# A minibinder at the edge of a Lactococcus nitroreductase domain

Our target was a nitroreductase domain-containing protein from Lactococcus, possibly just one domain of it. The site was a stretch of strand with its neighbouring loops, and a 78-residue minibinder met it with a short strand and two helices.

Here is the target sequence: MGDLSLILKAGLAAPSGKNLQECNLVVLIEERSISKTIQTIEKAKNIERYTGFYRAPVLVLVCAPREAVYGTQDSACIIENILIAATSLKLGGTWNNQLTTISDNKDVINLLSNFGITSNYKVYGTILLGYPLFNESKEKQIDAKNRISYIT

And here is the starting binder: NGGVMKYRLVKKKFRPLLEKLNKIGQRILKAVREAAEEEGLSEEEIEALEEAVADALVDAIEEILKKAAGPGESPFPD

In silico complex, binder last:
Amino acid sequence: MGDLSLILKAGLAAPSGKNLQECNLVVLIEERSISKTIQTIEKAKNIERYTGFYRAPVLVLVCAPREAVYGTQDSACIIENILIAATSLKLGGTWNNQLTTISDNKDVINLLSNFGITSNYKVYGTILLGYPLFNESKEKQIDAKNRISYIT
Amino acid sequence: NGGVMKYRLVKKKFRPLLEKLNKIGQRILKAVREAAEEEGLSEEEIEALEEAVADALVDAIEEILKKAAGPGESPFPD
């Protein structure tokens, strides 16, 4: 649990718009809460089996008010910091948007209420955390030639 | 897509064993894909097979770790 605490603190240290710090982290560690989240996604999307959490033992929900002016930007900074911190500790993570895309679904709102997240909040992103198994790492190809301009 | 990636956490003393089992699992999954391609399975059939094998491998890895921990002890953090 020490490593998880460090990772989460790295996330909360991210910059936020006007230093408002409106994002809260809700951590799902219990198998029951993660399974219930999967069931809620399956019901909301009318699908038989959701596999997009990769059997992750830890989910971090990044939540903020629905009307947060910087919610999207702030959550992205938090998530990237968490991903970098996890990597530095020889763990891994994946940014998952499934709950975000269905944030208005009544079953999702009810699920989040059971986690202590009131209906005026929504999930801006989810991080799946753990030791990655069977991960085929691919070196990212970057075309910096056309994406960097120097004004001199 | 995320392919067949899975996640697990273990107590620190079991991390070296998990790393070895992960390497073995990666080689098994590569061989499964190669064999399935040789047999002419479609990409959809290959992906379904890989998912099923990856799930079975995670289950097997968990059982191996439990046995390594011994009775009454869990290799997994709470």

In the starting model, the binder's strand made backbone hydrogen bonds with target Tyr54, Tyr131 and Leu133, while its helices gathered around target Phe134. Every structure and every change in binding that I describe was computed, and none was measured. Each mutant was made from the running best and compared with it.

## The helices beside target Tyr131 and Phe134

Let's begin with R15S. Binder Arg15, in the first helix, lay against target Tyr131 and hydrogen-bonded to the backbone of target Lys90. Predicted binding was essentially unchanged, and the starting design remained the running best. Serine made no lasting contact with the target, which suggested that the arginine's interactions had been worth little.

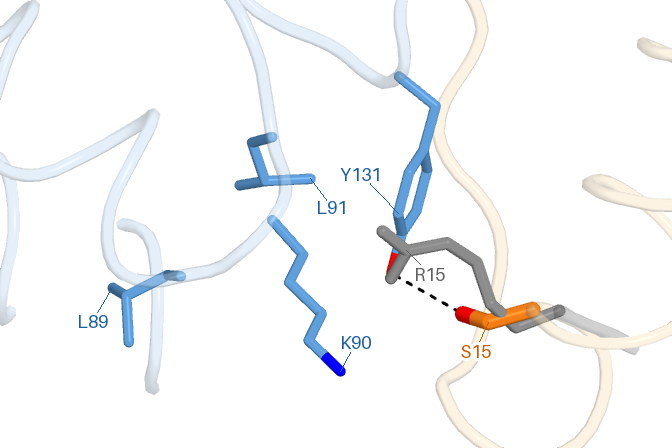
R15S near target Lys90 and Tyr131, with the old side chain in gray, the new one in orange and target residues in blue. These views use one predicted model apiece and draw its polar contacts as dashes; the text follows the consensus of the predictions, so the two can differ.

E19P+L57N changed both helices: binder Glu19 had touched target Tyr131, and binder Leu57 had touched target Phe134. This mutant was a far poorer predicted binder and was dropped. It could not be placed reliably on the target. Proline may have disrupted the first helix, or asparagine may have been too polar beside the phenyl ring, but the pair could not tell us which mattered.

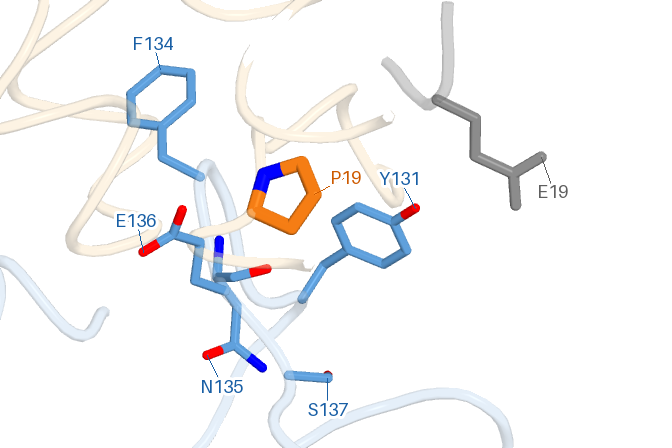
E19P, with the mutant laid onto the earlier design's pose, near target Tyr131, Phe134 and Asn135.

E19R reversed the charge of that same glutamate beside target Tyr131. In silico it performed about as well as the running best, and it was not kept. The arginine found no steady partner, binder Arg15 lost its hydrogen bond to target Lys90, and binder Asn22 lost touch with target Tyr131. Apparently neither these contacts nor the negative charge was essential.

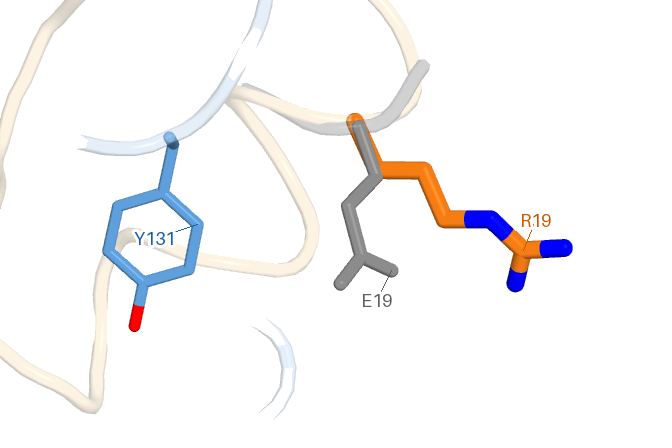
E19R beside target Tyr131.

In the second helix, I61M replaced an isoleucine that rested against target Phe134. Predicted binding improved, and this mutant became the running best. Methionine touched the same phenylalanine, so the contacts alone did not explain the gain. Perhaps a longer side chain without a branch near the backbone settled more easily around the ring.

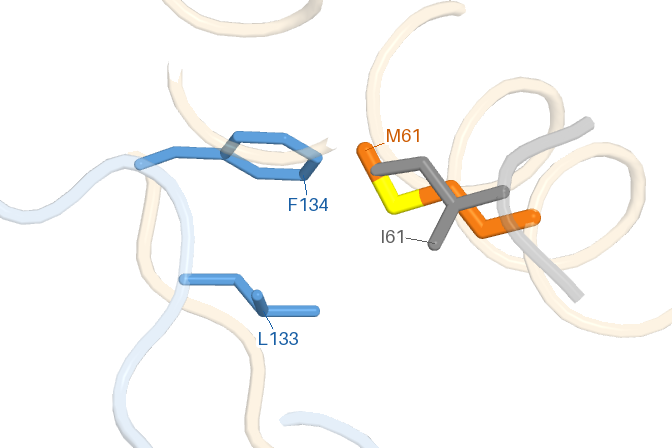
I61M beside target Leu133 and Phe134.

Back in the first helix, L18Q altered a leucine that lay against target Tyr131 and Leu133. The mutant was predicted to bind far more weakly and was discarded. No dependable model of the complex emerged. The likely trouble was that a polar amide, which is costly to take out of water, had replaced a greasy side chain on a hydrophobic patch.

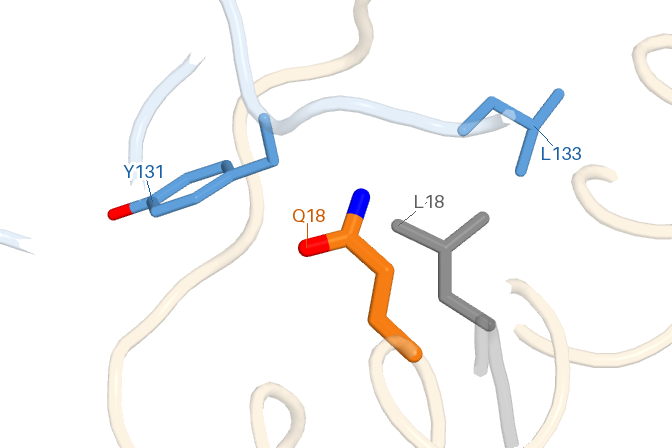
L18Q beside target Tyr131 and Leu133.

## The binder's strand, second helix and loops

Now consider Y7Q, on the binder's strand. Tyr7 nestled among target Tyr54, Ala56, Gly92, Gly93, Gly130 and Pro132. It also paired its backbone with target Tyr54 and hydrogen-bonded to target Thr94 and the backbone of Gly93. Predicted binding was greatly reduced, so the tyrosine stayed. The mutant had no trustworthy bound arrangement. Glutamine can form hydrogen bonds, but it probably could not replace a broad ring in this glycine-lined pocket.

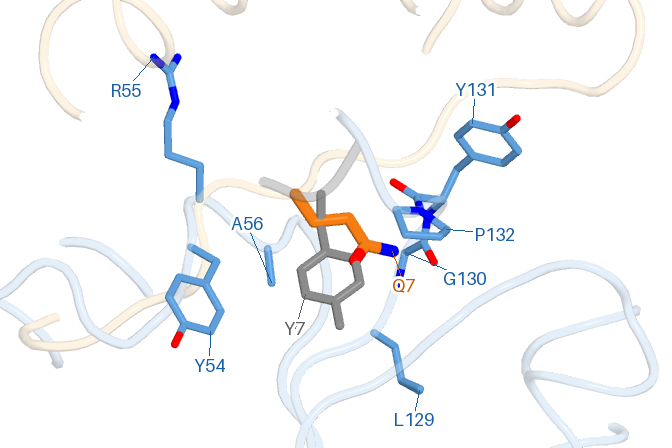
Y7Q, with the mutant laid onto the earlier design's pose, among target Tyr54, Ala56, Gly130 and Pro132.

M61Y put an aromatic ring where the binder's new methionine met target Phe134. The result was a tie in silico, and Met61 was retained. Tyrosine also reached Phe134, so this position seemed to have room for large side chains of quite different shapes.

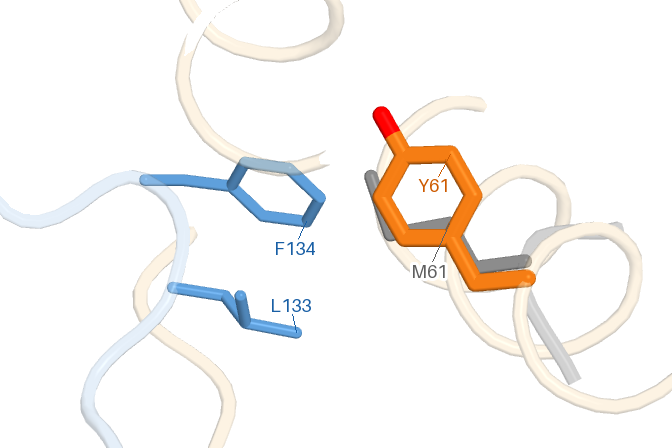
M61Y beside target Leu133 and Phe134.

G72D added a negative charge at a binder loop glycine that had no regular contact with the target. Predicted binding stayed about level, and the mutation was not carried forward. Aspartate did not engage the target either, as one might expect of a side chain left facing solvent.

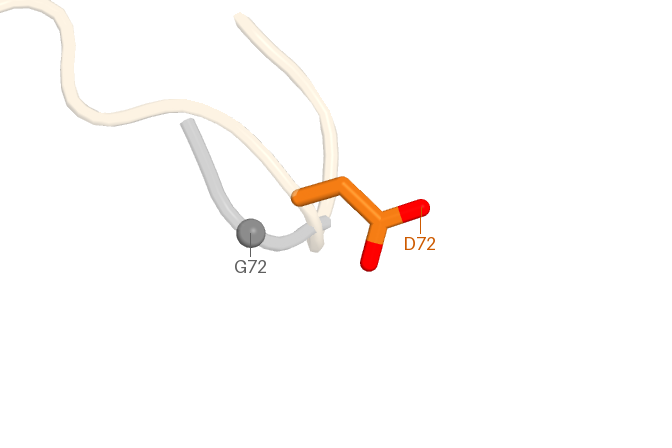
G72D, with no target residue close enough to be drawn.

Just past the binder's strand, L9I swapped one isomer for another at a leucine that touched target Pro57 and Gly130. The mutant underperformed in silico and was set aside. Isoleucine kept both partners, so no lost contact accounted for the drop. Its branch sits closer to the backbone, which may have fitted this loop less comfortably.

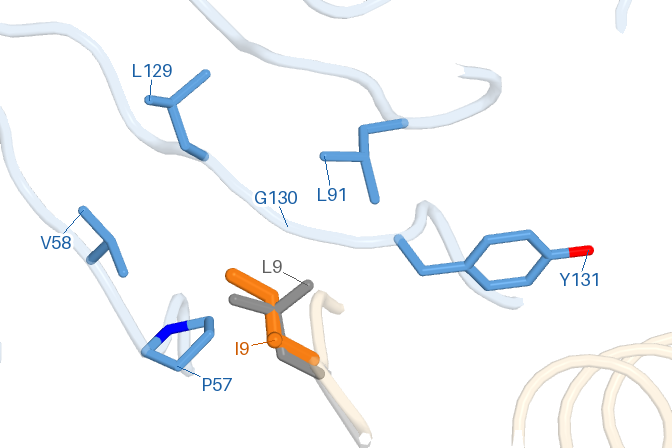
L9I near target Pro57, Leu91 and Gly130.

G72K returned to the loop glycine that lacked a steady target partner, this time with a positive charge. This mutant was predicted to bind more tightly and became the running best, carrying Met61 and Lys72. Lysine itself made no lasting target contact, although binder Tyr7 now reached target Leu128. Since aspartate had not helped, an indirect effect of charge or loop shape was possible, but the contacts left the cause unclear.

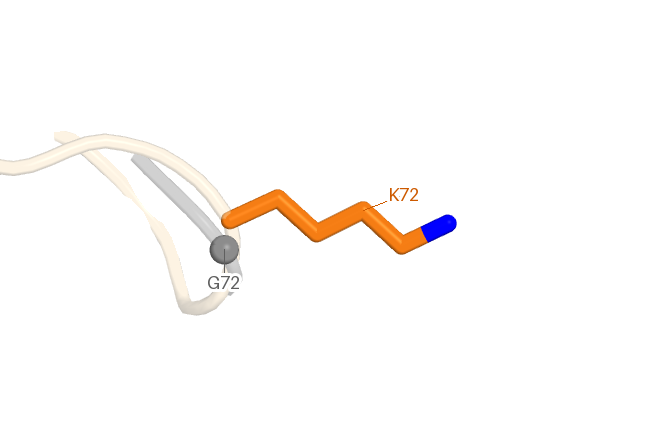
G72K, with no target residue near enough to appear.

Y7H tried a different ring on the binder's strand. By now Tyr7 also touched target Leu128 and Leu129, and it still hydrogen-bonded to target Gly93 and Thr94. The mutant underperformed by a wide margin in silico and was rejected. Its position on the target could not be modelled with confidence. Histidine is smaller and more polar than tyrosine, so, taken with glutamine, it suggested that the pocket needed hydrophobic bulk.

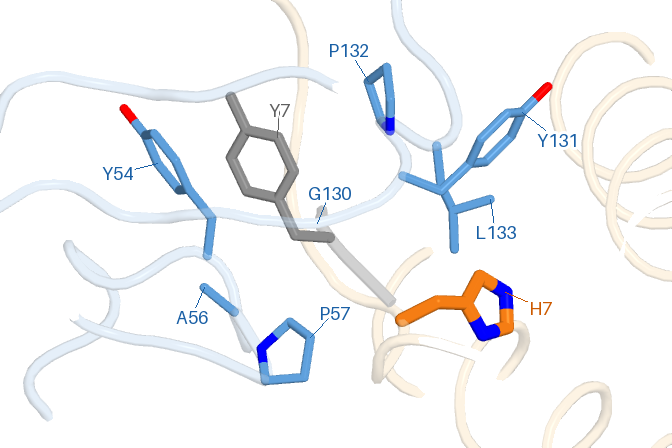
Y7H, with the mutant laid onto the earlier design's pose, among target Tyr54, Ala56, Gly130 and Pro132.

## Around target Pro57, Leu133 and Phe134

L57I reshaped a leucine in the binder's second helix that leaned on target Phe134. Predicted binding hardly moved, and the leucine was kept. Isoleucine maintained the contact, while target Leu133 gained binder Lys6 as a neighbour and lost binder Met61. This position appeared less sensitive to branching than binder position 9.

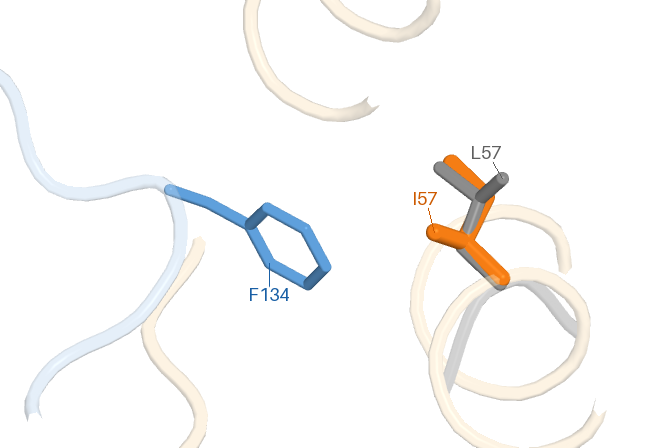
L57I beside target Phe134.

R8L+Q26M replaced two polar residues with hydrophobic ones. On the strand, binder Arg8 had paired its backbone with target Tyr131, touched target Leu133 and hydrogen-bonded to the backbone of target Arg55. In the first helix, binder Gln26 had touched target Phe134 and hydrogen-bonded to the backbone of target Asn135.

The double mutant outperformed the running best in silico, and both mutations were carried forward. Leu8 kept the backbone pairing and the Leu133 contact, and Met26 stayed against Phe134, but their hydrogen bonds to Arg55 and Asn135 were gone. Binder Tyr7 gained contact with target Tyr131, and binder Leu9 lost target Gly130. Nonpolar side chains may have suited these hydrophobic neighbours better, although neither mutation could be credited alone.

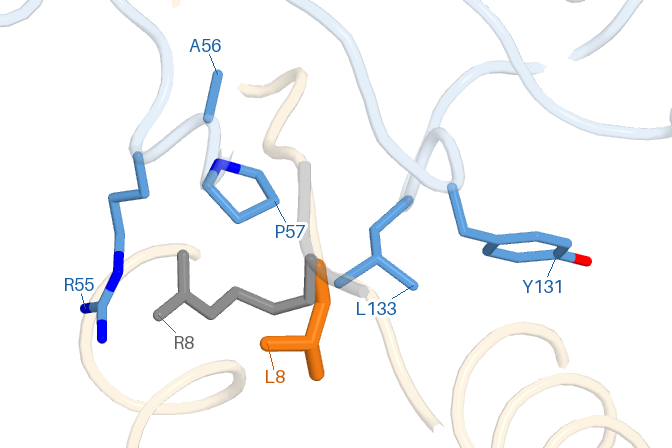
R8L near target Arg55, Tyr131 and Leu133.

With L57M, the binder leucine beside target Phe134 became a more flexible methionine. This was neither a better nor a poorer predicted binder, and the running best stood. Methionine met the same ring, so, as with isoleucine, a hydrophobic side chain of roughly this size seemed sufficient.

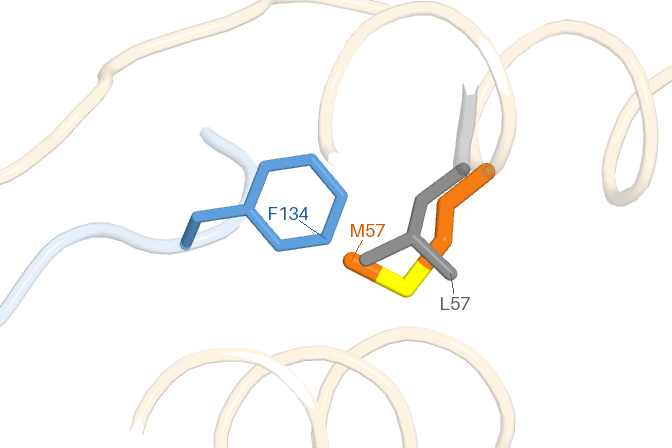
L57M beside target Phe134.

L8W+L9Y enlarged two adjacent binder leucines. Leu8 had paired with the backbone of target Tyr131 and touched target Leu133, while Leu9 had rested on target Pro57. Predicted binding was sharply reduced, and both leucines stayed. The aromatic residues preserved those contacts, and Tyr9 even reached target Leu91. However, binder Lys6 lost contact with target Tyr54, and binder Glu62 lost a salt bridge to target Arg55. The bulk of either ring, or both, may have shifted the binder on the site.

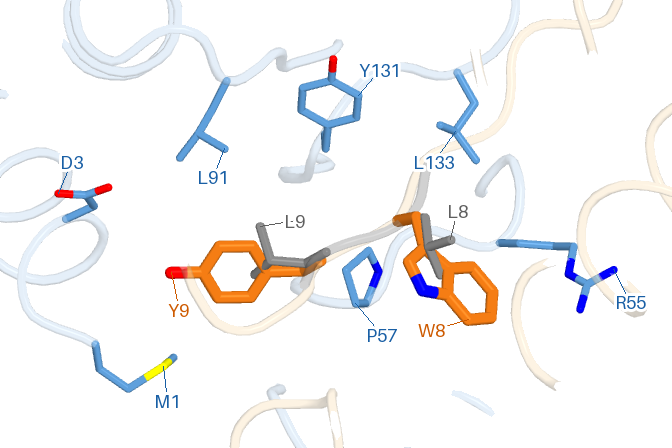
L8W+L9Y near target Arg55, Pro57, Leu91, Tyr131 and Leu133.

M26R introduced a charge where binder Met26 lay against target Phe134. Predicted binding was about the same, so methionine remained. Arginine also touched the ring, presumably through its aliphatic stem, and binder Lys6 picked up target Leu133. Position 26 therefore did not seem to require a wholly nonpolar side chain.

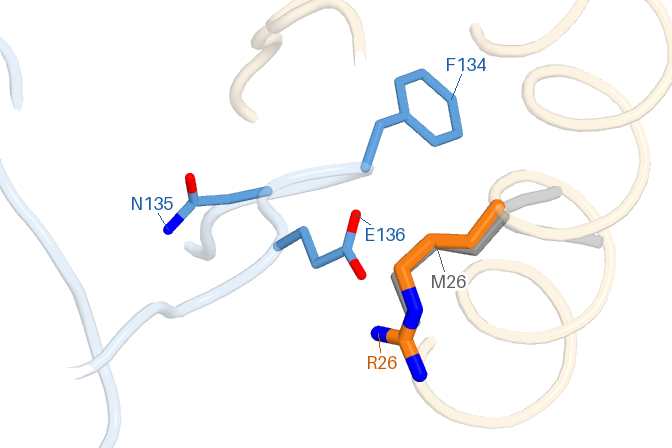
M26R near target Phe134, Asn135 and Glu136.

## The pocket beside target Gly93 and Thr94

Y7F removed the hydroxyl from binder Tyr7, which sat among target Tyr54, Ala56, Gly130 and Pro132 and hydrogen-bonded to target Gly93 and Thr94. Predicted binding was effectively unchanged, and tyrosine was retained. Phenylalanine lost those hydrogen bonds but kept the backbone pairing with target Tyr54 and most of the pocket contacts. Set beside glutamine and histidine, it suggested that the large hydrophobic ring mattered much more than the hydroxyl.

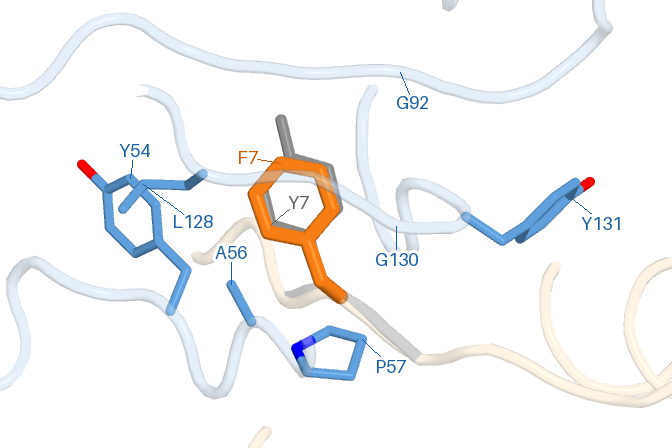
Y7F among target Tyr54, Ala56, Gly92, Leu128 and Gly130.

## The whole interface

The overall best design carried R8L+Q26M+I61M+G72K. It was a far better predicted binder than the starting design, and its interface was modelled with confidence.

Here is its sequence: NGGVMKYLLVKKKFRPLLEKLNKIGMRILKAVREAAEEEGLSEEEIEALEEAVADALVDAMEEILKKAAGPKESPFPD

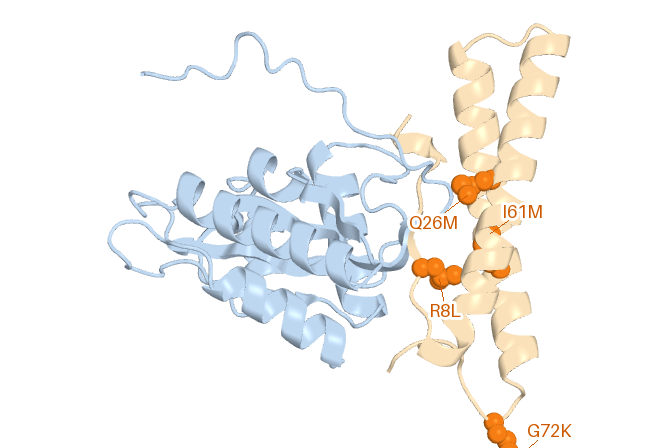
The final complex, with the target in pale blue, the binder in pale orange and the side chains that differ from the start as orange spheres.

So what did this target want from a binder? The predictions favored a short strand, binder positions 6 to 8, paired with the target's backbone and placing tyrosine or phenylalanine at position 7 into the glycine-lined pocket. They favored leucine at binder position 9 against target Pro57, and at position 18 against target Tyr131 and Leu133. Leucine at binder position 8 was favored as part of a pair with Met26.

Around target Phe134, the models preferred a largely hydrophobic cradle but allowed some variety: methionine or tyrosine at binder position 61, leucine, isoleucine or methionine at 57, and methionine or arginine at 26. Binder Asp55, Asp59 and Glu62 formed salt bridges with target Arg55, although no mutant tested their worth. Binder positions 15 and 19 tolerated serine and arginine respectively, and lysine was favored at 72 without a steady contact of its own.

The predictions argued against smaller polar residues at binder position 7, glutamine at 18 and isoleucine at 9. They also disfavored two combinations: bulky aromatics at both 8 and 9, and proline at 19 together with asparagine at 57.